# Nanobody variants against a Saccharibacteria protein

The target was the succinylglutamate desuccinylase/aspartoacylase catalytic domain-containing protein from unclassified Candidatus Saccharibacteria.

Target sequence: MRIKKIYVIACLHGDEPFGLKVLAHLRQVGDERIIRQVGHPEALAKRKEFLEANLNRSFGPDAPPSKEARIAKHILRDIKAHQPDLIIDIHTAECAVGKSAIICQINRQCLDIVKRLGMDYVFENVPTISRQNLVGQNPDKSIILEFGRGLRSDQLALGVARKIADLLTDEPAPKVKLKVYSKTRCIGNNEAAGIKLENYVFNKKLGGYPYLVGKNTYTEYAGFLAQKEERL

Starting nanobody, numbered sequentially along the chain: QWQLVESGGGLVQAGGSLRLSCTASGFTISNYILGWYRQTAGNEREWVALIIPDGDTYYADSVKGRFTISRDNAKNTVYLQMNSLKPEDTAVYYCTADDADDYYPESLYWGQGTPVTVSS

Backbone model:
Amino acid sequence: MRIKKIYVIACLHGDEPFGLKVLAHLRQVGDERIIRQVGHPEALAKRKEFLEANLNRSFGPDAPPSKEARIAKHILRDIKAHQPDLIIDIHTAECAVGKSAIICQINRQCLDIVKRLGMDYVFENVPTISRQNLVGQNPDKSIILEFGRGLRSDQLALGVARKIADLLTDEPAPKVKLKVYSKTRCIGNNEAAGIKLENYVFNKKLGGYPYLVGKNTYTEYAGFLAQKEERL
Amino acid sequence: QWQLVESGGGLVQAGGSLRLSCTASGFTISNYILGWYRQTAGNEREWVALIIPDGDTYYADSVKGRFTISRDNAKNTVYLQMNSLKPEDTAVYYCTADDADDYYPESLYWGQGTPVTVSS
């Protein structure tokens, strides 16, 4: 698929400002085929993850009323108006996940895009979360970029911006293999009690590879689990 | 010593306009997230506007279409142009600068505030 328009959004959570550096570099590129947005400007101004509800759980049609539910509807209308071929949603995590991508559909086209973006890991969006998060609303053309602890430098942001802009060209994907994690679910808090969880490290008691686990990452669950690991 | 100093506040009739200025000293604003907040007595500060380093701007719903945030990096100054003022806009206005590179509480600078009164 030839990518002709890219929608790049950062700061769906106001305590994740790294994506602003990527947006700044994309502005300097000056390509009008790249749409740049801040998802939650008030939360960003206040240095808060969110105000009333998690914005990246407010995109489903059944989301309860909140400031974030209204913002989510605005974002979806804006995406529909621009008709992008690719949606990139930039997040950071305080846990050690490296340079990872979250996608809904594990296929050659999506994996080639992830390779071109210079990510090392792919995690399949959890089916129950897909109904509620932004990437799940356009599952065939949306990618979360998730940068783990310590990955905040301007040099990294410049590299990411250049790779995003390069997606508008007809360049082949690099000949690298990704670590791809699929067949995913949430890890319950009670289920995780007394178990040491490390991202990407097989956990024998849970029968899978944890992702986005760490102290205080989520309140409703301890993180995510993939039952399958592949090198693709 | 790092400071933000607001100016341009005052008394204005409803429907009128004011332009607030905020000049930084001791640091350069070019790579900062810049903002304006306002506060009425007995209430928490309300976010008004934000300008990020790439120059894009964002506004609270209550001021959208009436207020414009901008900056002049050469003068190390951020502005808030306030048009079609309403009595509800009466507040003390504060500018902010936030160094996104350091995302720590100490990287957020606040001005001392400039009062704006909008008479009916």

All structures and outcomes here were predicted by a structural model and have not been verified by experiment.

## 1. I52W

The binder's I52, in CDR2, rested against L20 on a target helix. In the I52W variant, the binder's predicted hold on the target was weaker than at the start.

The model could not place this variant reliably, so its contacts were unknown. Tryptophan's double ring may have been too large for a space that suited isoleucine. The starting design remained the current lead.

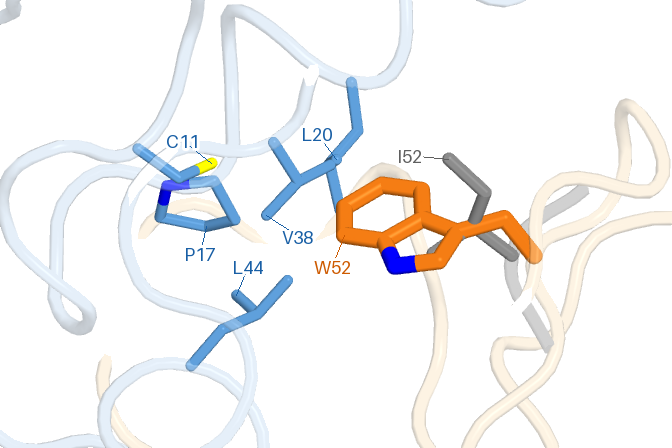
I52W laid onto the earlier design's pose, with the old side chain gray, the new one orange, and target residues including L20, V38 and L44 blue. These views use one predicted model apiece and draw its polar contacts as dashes; the description keeps to bonds found in a majority of the models.

## 2. Y58N/Y103F

In CDR2, Y58 lay against the target's V38 and P41 and hydrogen-bonded to the V38 backbone, while Y103 in CDR3 only grazed target R47. In the Y58N/Y103F variant, the modelled bond with the target was weaker than in the current lead.

No dependable pose emerged. Asparagine probably could not replace the reach and broad surface of Y58, but neither change was tested alone. Both were dropped.

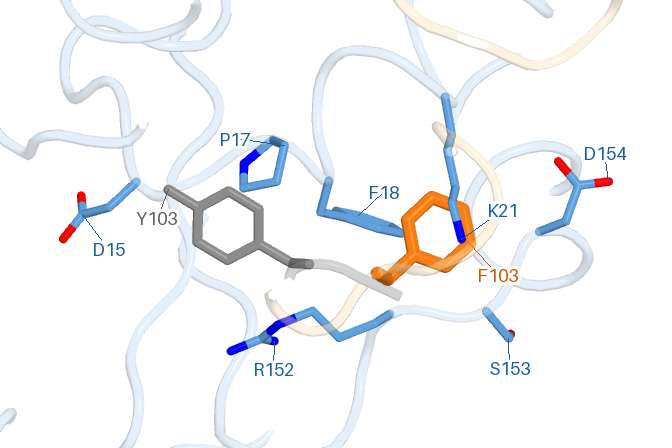
Y103F laid onto the earlier design's pose, with target residues including P17, F18 and K21.

## 3. L50F

L50, in CDR2, touched the target's helical residues L44 and A45. When L50F was put into the binder, predicted affinity fell.

The variant's position on the target was uncertain. Phenylalanine is also hydrophobic, so the likely difficulty was fitting its larger, flat ring against the helix. Leucine stayed.

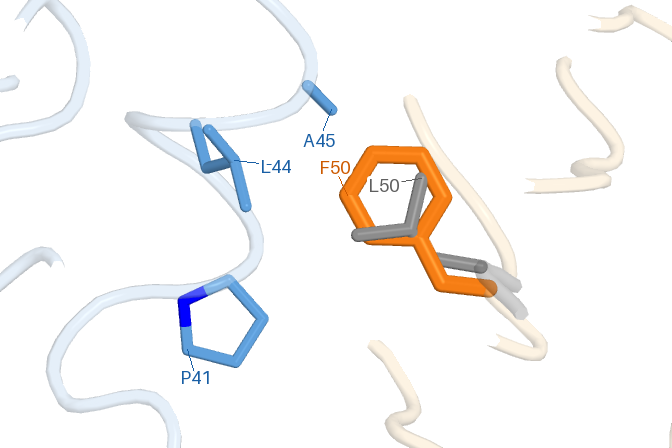
L50F with target residues P41, L44 and A45.

## 4. L50Y

The same leucine, beside target L44 and A45, next became tyrosine. In the L50Y variant, the binder's hold was predicted to be weaker than the current lead's.

Again there was no trustworthy pose. The shared outcome with phenylalanine suggested that the ring mattered more than tyrosine's hydroxyl, and L50 was retained.

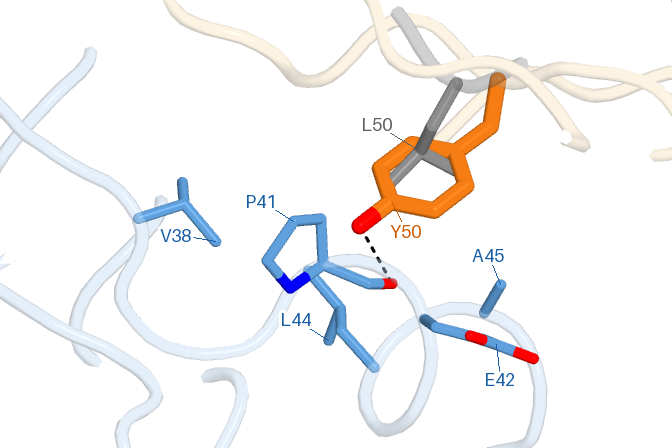
L50Y with target residues V38, P41, E42, L44 and A45.

## 5. P53I

P53, in CDR2, had no consistent contact with the target. In the P53I variant, the computed bond with the target was stronger than in the current lead.

I53 reached A24 on a target helix, probably burying more nonpolar surface. Removing proline's backbone constraint may also have helped the loop settle. This variant became the current lead.

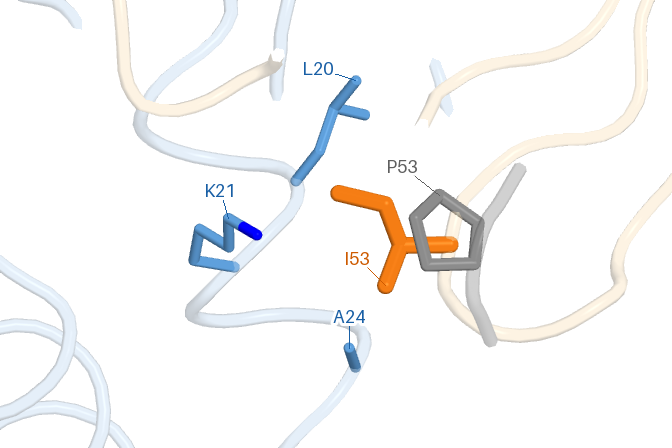
P53I with target residues L20, K21 and A24.

## 6. D54N

D54, in CDR2, sat against the target's A24 and R27, with a backbone hydrogen bond to R27 and a salt bridge to target R36. When D54N was introduced, predicted affinity fell sharply.

The model found no convincing placement. Asparagine is about the size of aspartate but neutral, so losing the negative charge beside two arginines was the likeliest cause. D54 was kept.

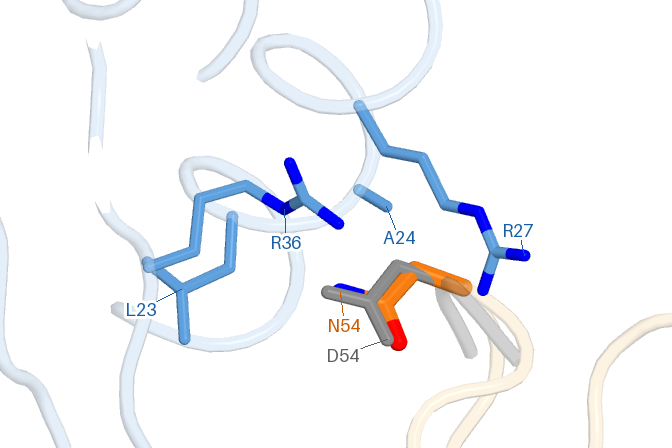
D54N with target residues L23, A24, R27 and R36.

## 7. I52F

In the current lead, the binder's I52 touched V38 on a target strand. In the I52F variant, the modelled hold on the target was far weaker.

The new contacts could not be established. With both phenylalanine and tryptophan disfavored, this site appeared to need a compact aliphatic side chain, and isoleucine remained.

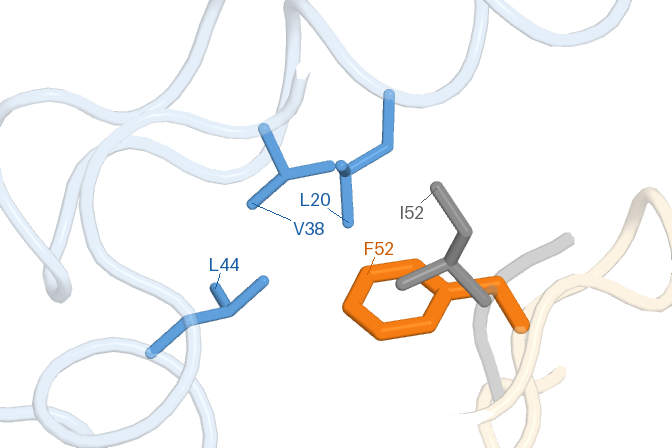
I52F with target residues L20, V38 and L44.

## 8. A100I

A100, in CDR3, touched only P17 of the target. In the A100I variant, the predicted bond with the target was far stronger than in the current lead.

I100 kept that contact and reached target K21, while the binder's D99 gained a backbone hydrogen bond to target R47. Proline's ring and lysine's hydrocarbon stem both offer nonpolar surface, which isoleucine probably covered better than alanine's single methyl group. A100I was carried forward with P53I.

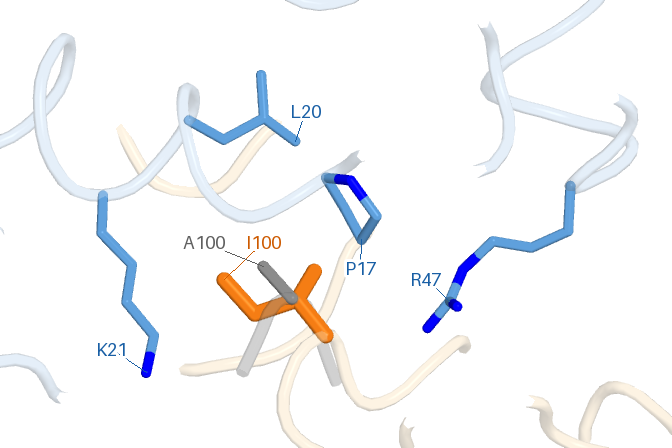
A100I with target residues P17, L20, K21 and R47.

## 9. L50F with I53 and I100 present

The binder's L50 now lay against target P41, L44 and A45. When L50F was put into this background, computed affinity fell steeply.

F50 touched the same residues, and the binder's I100 gained contact with target L20. However, framework Y37 lost its packing against target K46, as did CDR3's D98 against target R47. The ring may have fitted only by shifting the binder at the expense of other contacts. The current lead was unchanged.

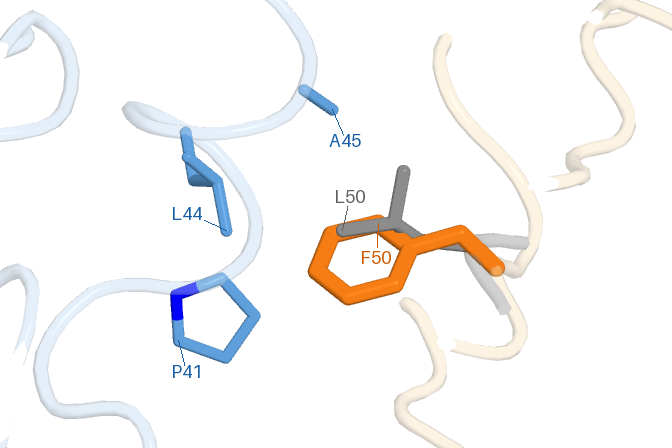
L50F with target residues P41, L44 and A45.

## 10. L108E

L108, in CDR3, only brushed target A45. In the L108E variant, the binder's expected hold on the target was weaker.

E108 lay against target R47 and formed a salt bridge with it. The binder's Y37, I100 and Y103 also gained packing against target A45, L20 and R47, respectively. In exchange, binder I33 lost target L44, and D99 lost its backbone hydrogen bond to R47.

The contacts alone did not explain the result. Since the binder's D98 already paired with this arginine, another carboxylate may not have repaid the cost of shedding its water. L108 stayed.

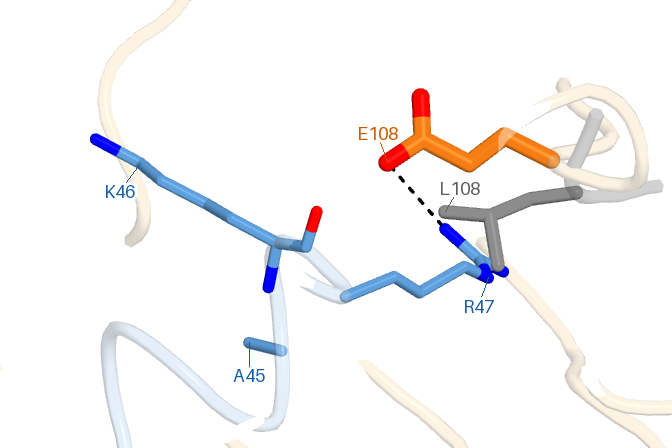
L108E with target residues A45, K46 and R47.

## 11. Y32F/I53L

Y32, in CDR1, made no lasting target contact, while I53 in CDR2 touched target K21 and A24. In the Y32F/I53L variant, the modelled bond with the target was stronger than in the current lead.

F32 likewise had no regular partner. L53 settled against target L20, which the binder's I100 now touched too. Better burial of that leucine was a plausible reason, although the two changes' effects could not be separated. Both were carried forward.

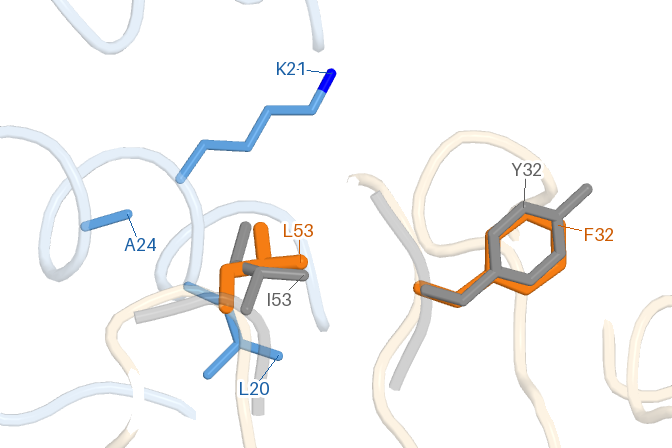
Y32F/I53L with target residues L20, K21 and A24.

## 12. I100F

The binder's I100 now spanned target P17, L20 and K21. When I100F was introduced, predicted affinity dropped sharply.

F100 retained only P17. The binder's P105 gained a backbone hydrogen bond to target R47, but D102 lost its own. Binder D101 also lost its salt bridge to target K21, and I33 its contact with target L44. The rigid ring probably fitted the helix poorly and displaced CDR3. I100 was kept.

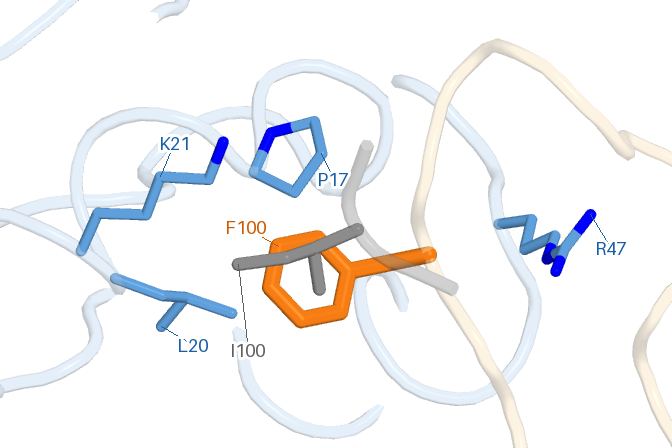
I100F with target residues P17, L20, K21 and R47.

## 13. D102Q

D102, in CDR3, made a backbone hydrogen bond to R47 in a target loop. In the D102Q variant, the binder's computed hold on the target was stronger.

Q102 preserved that bond. The binder's Y104 gained packing against R47, while Y103 lost contact with target E94. This exchange offered no clear explanation, but removing a charge near the binder's D98, D99 and D101 may have eased repulsion within CDR3. The variant became the current lead.

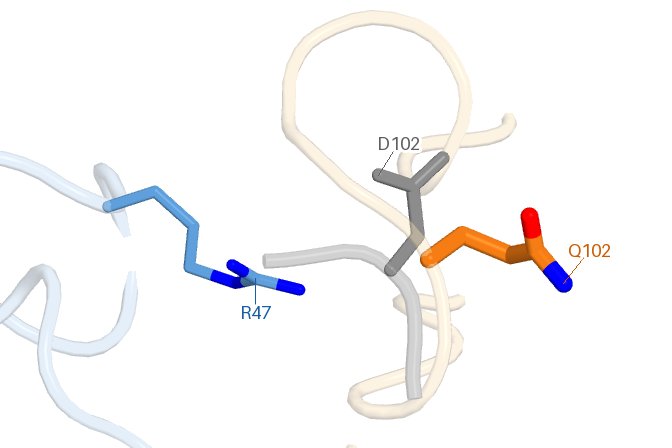
D102Q with target residue R47.

## 14. I100W

The binder's I100 still touched target P17, L20 and K21. In the I100W variant, the predicted bond with the target was far weaker than in the current lead.

Like phenylalanine, tryptophan kept only P17, and binder P105 gained a backbone hydrogen bond to target R47. The binder's L53 lost target L20 and K21, and D98 lost its packing against R47. Position 100 seemed to suit more bulk than alanine, but not an aromatic ring. The change was dropped.

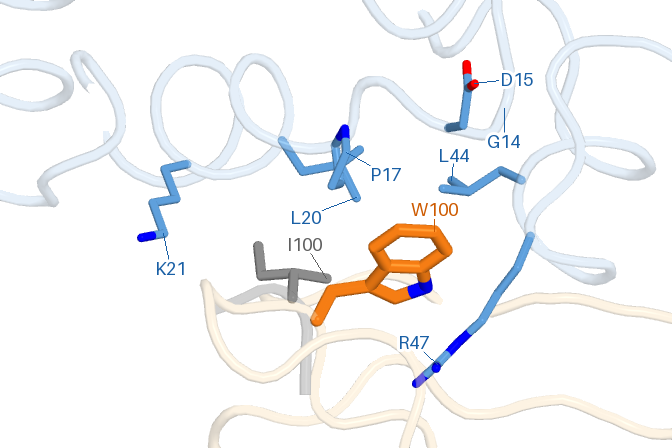
I100W with target residues including P17, L20, K21 and R47.

## What this target wants from a binder

The best design was variant 13, carrying Y32F/P53L/A100I/D102Q relative to the start. It was predicted to bind far better than the starting nanobody, and its interface was modelled with confidence.

Final sequence: QWQLVESGGGLVQAGGSLRLSCTASGFTISNFILGWYRQTAGNEREWVALIILDGDTYYADSVKGRFTISRDNAKNTVYLQMNSLKPEDTAVYYCTADDIDQYYPESLYWGQGTPVTVSS

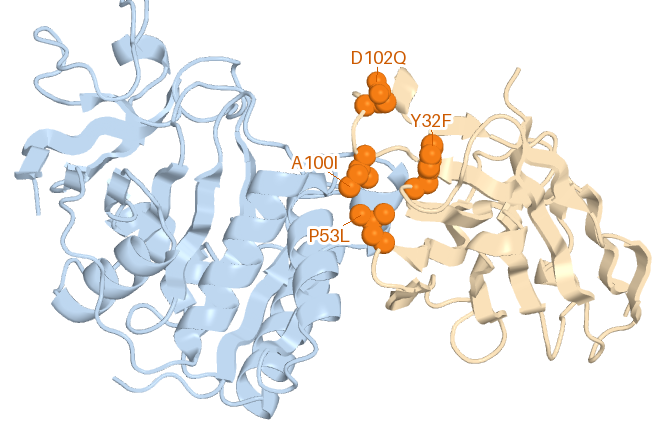
The whole final complex, with the target pale blue, the binder pale orange and side chains that differ from the start as orange spheres.

The predictions favored medium-sized aliphatic side chains against the target's helices. Binder I33, I52, L53 and I100 gathered around target L20, with I100 extending to P17 and K21. Binder L50 covered target P41, L44 and A45, flanked by the binder's aromatic Y37, W47 and Y58.

Around this core, the favored design paired acids with the target's basic residues: binder D54 with R36, D56 with R27 and R36, D98 with R47, and D101 with K21. Of these, only D54 was varied. Binder positions 99 and 102 added backbone hydrogen bonds to target R47, with neutral glutamine preferred to aspartate at 102.

The predictions argued against aromatic rings at binder positions 50, 52 and 100, against removing the charge at 54, and against glutamate at 108, even though it added a salt bridge.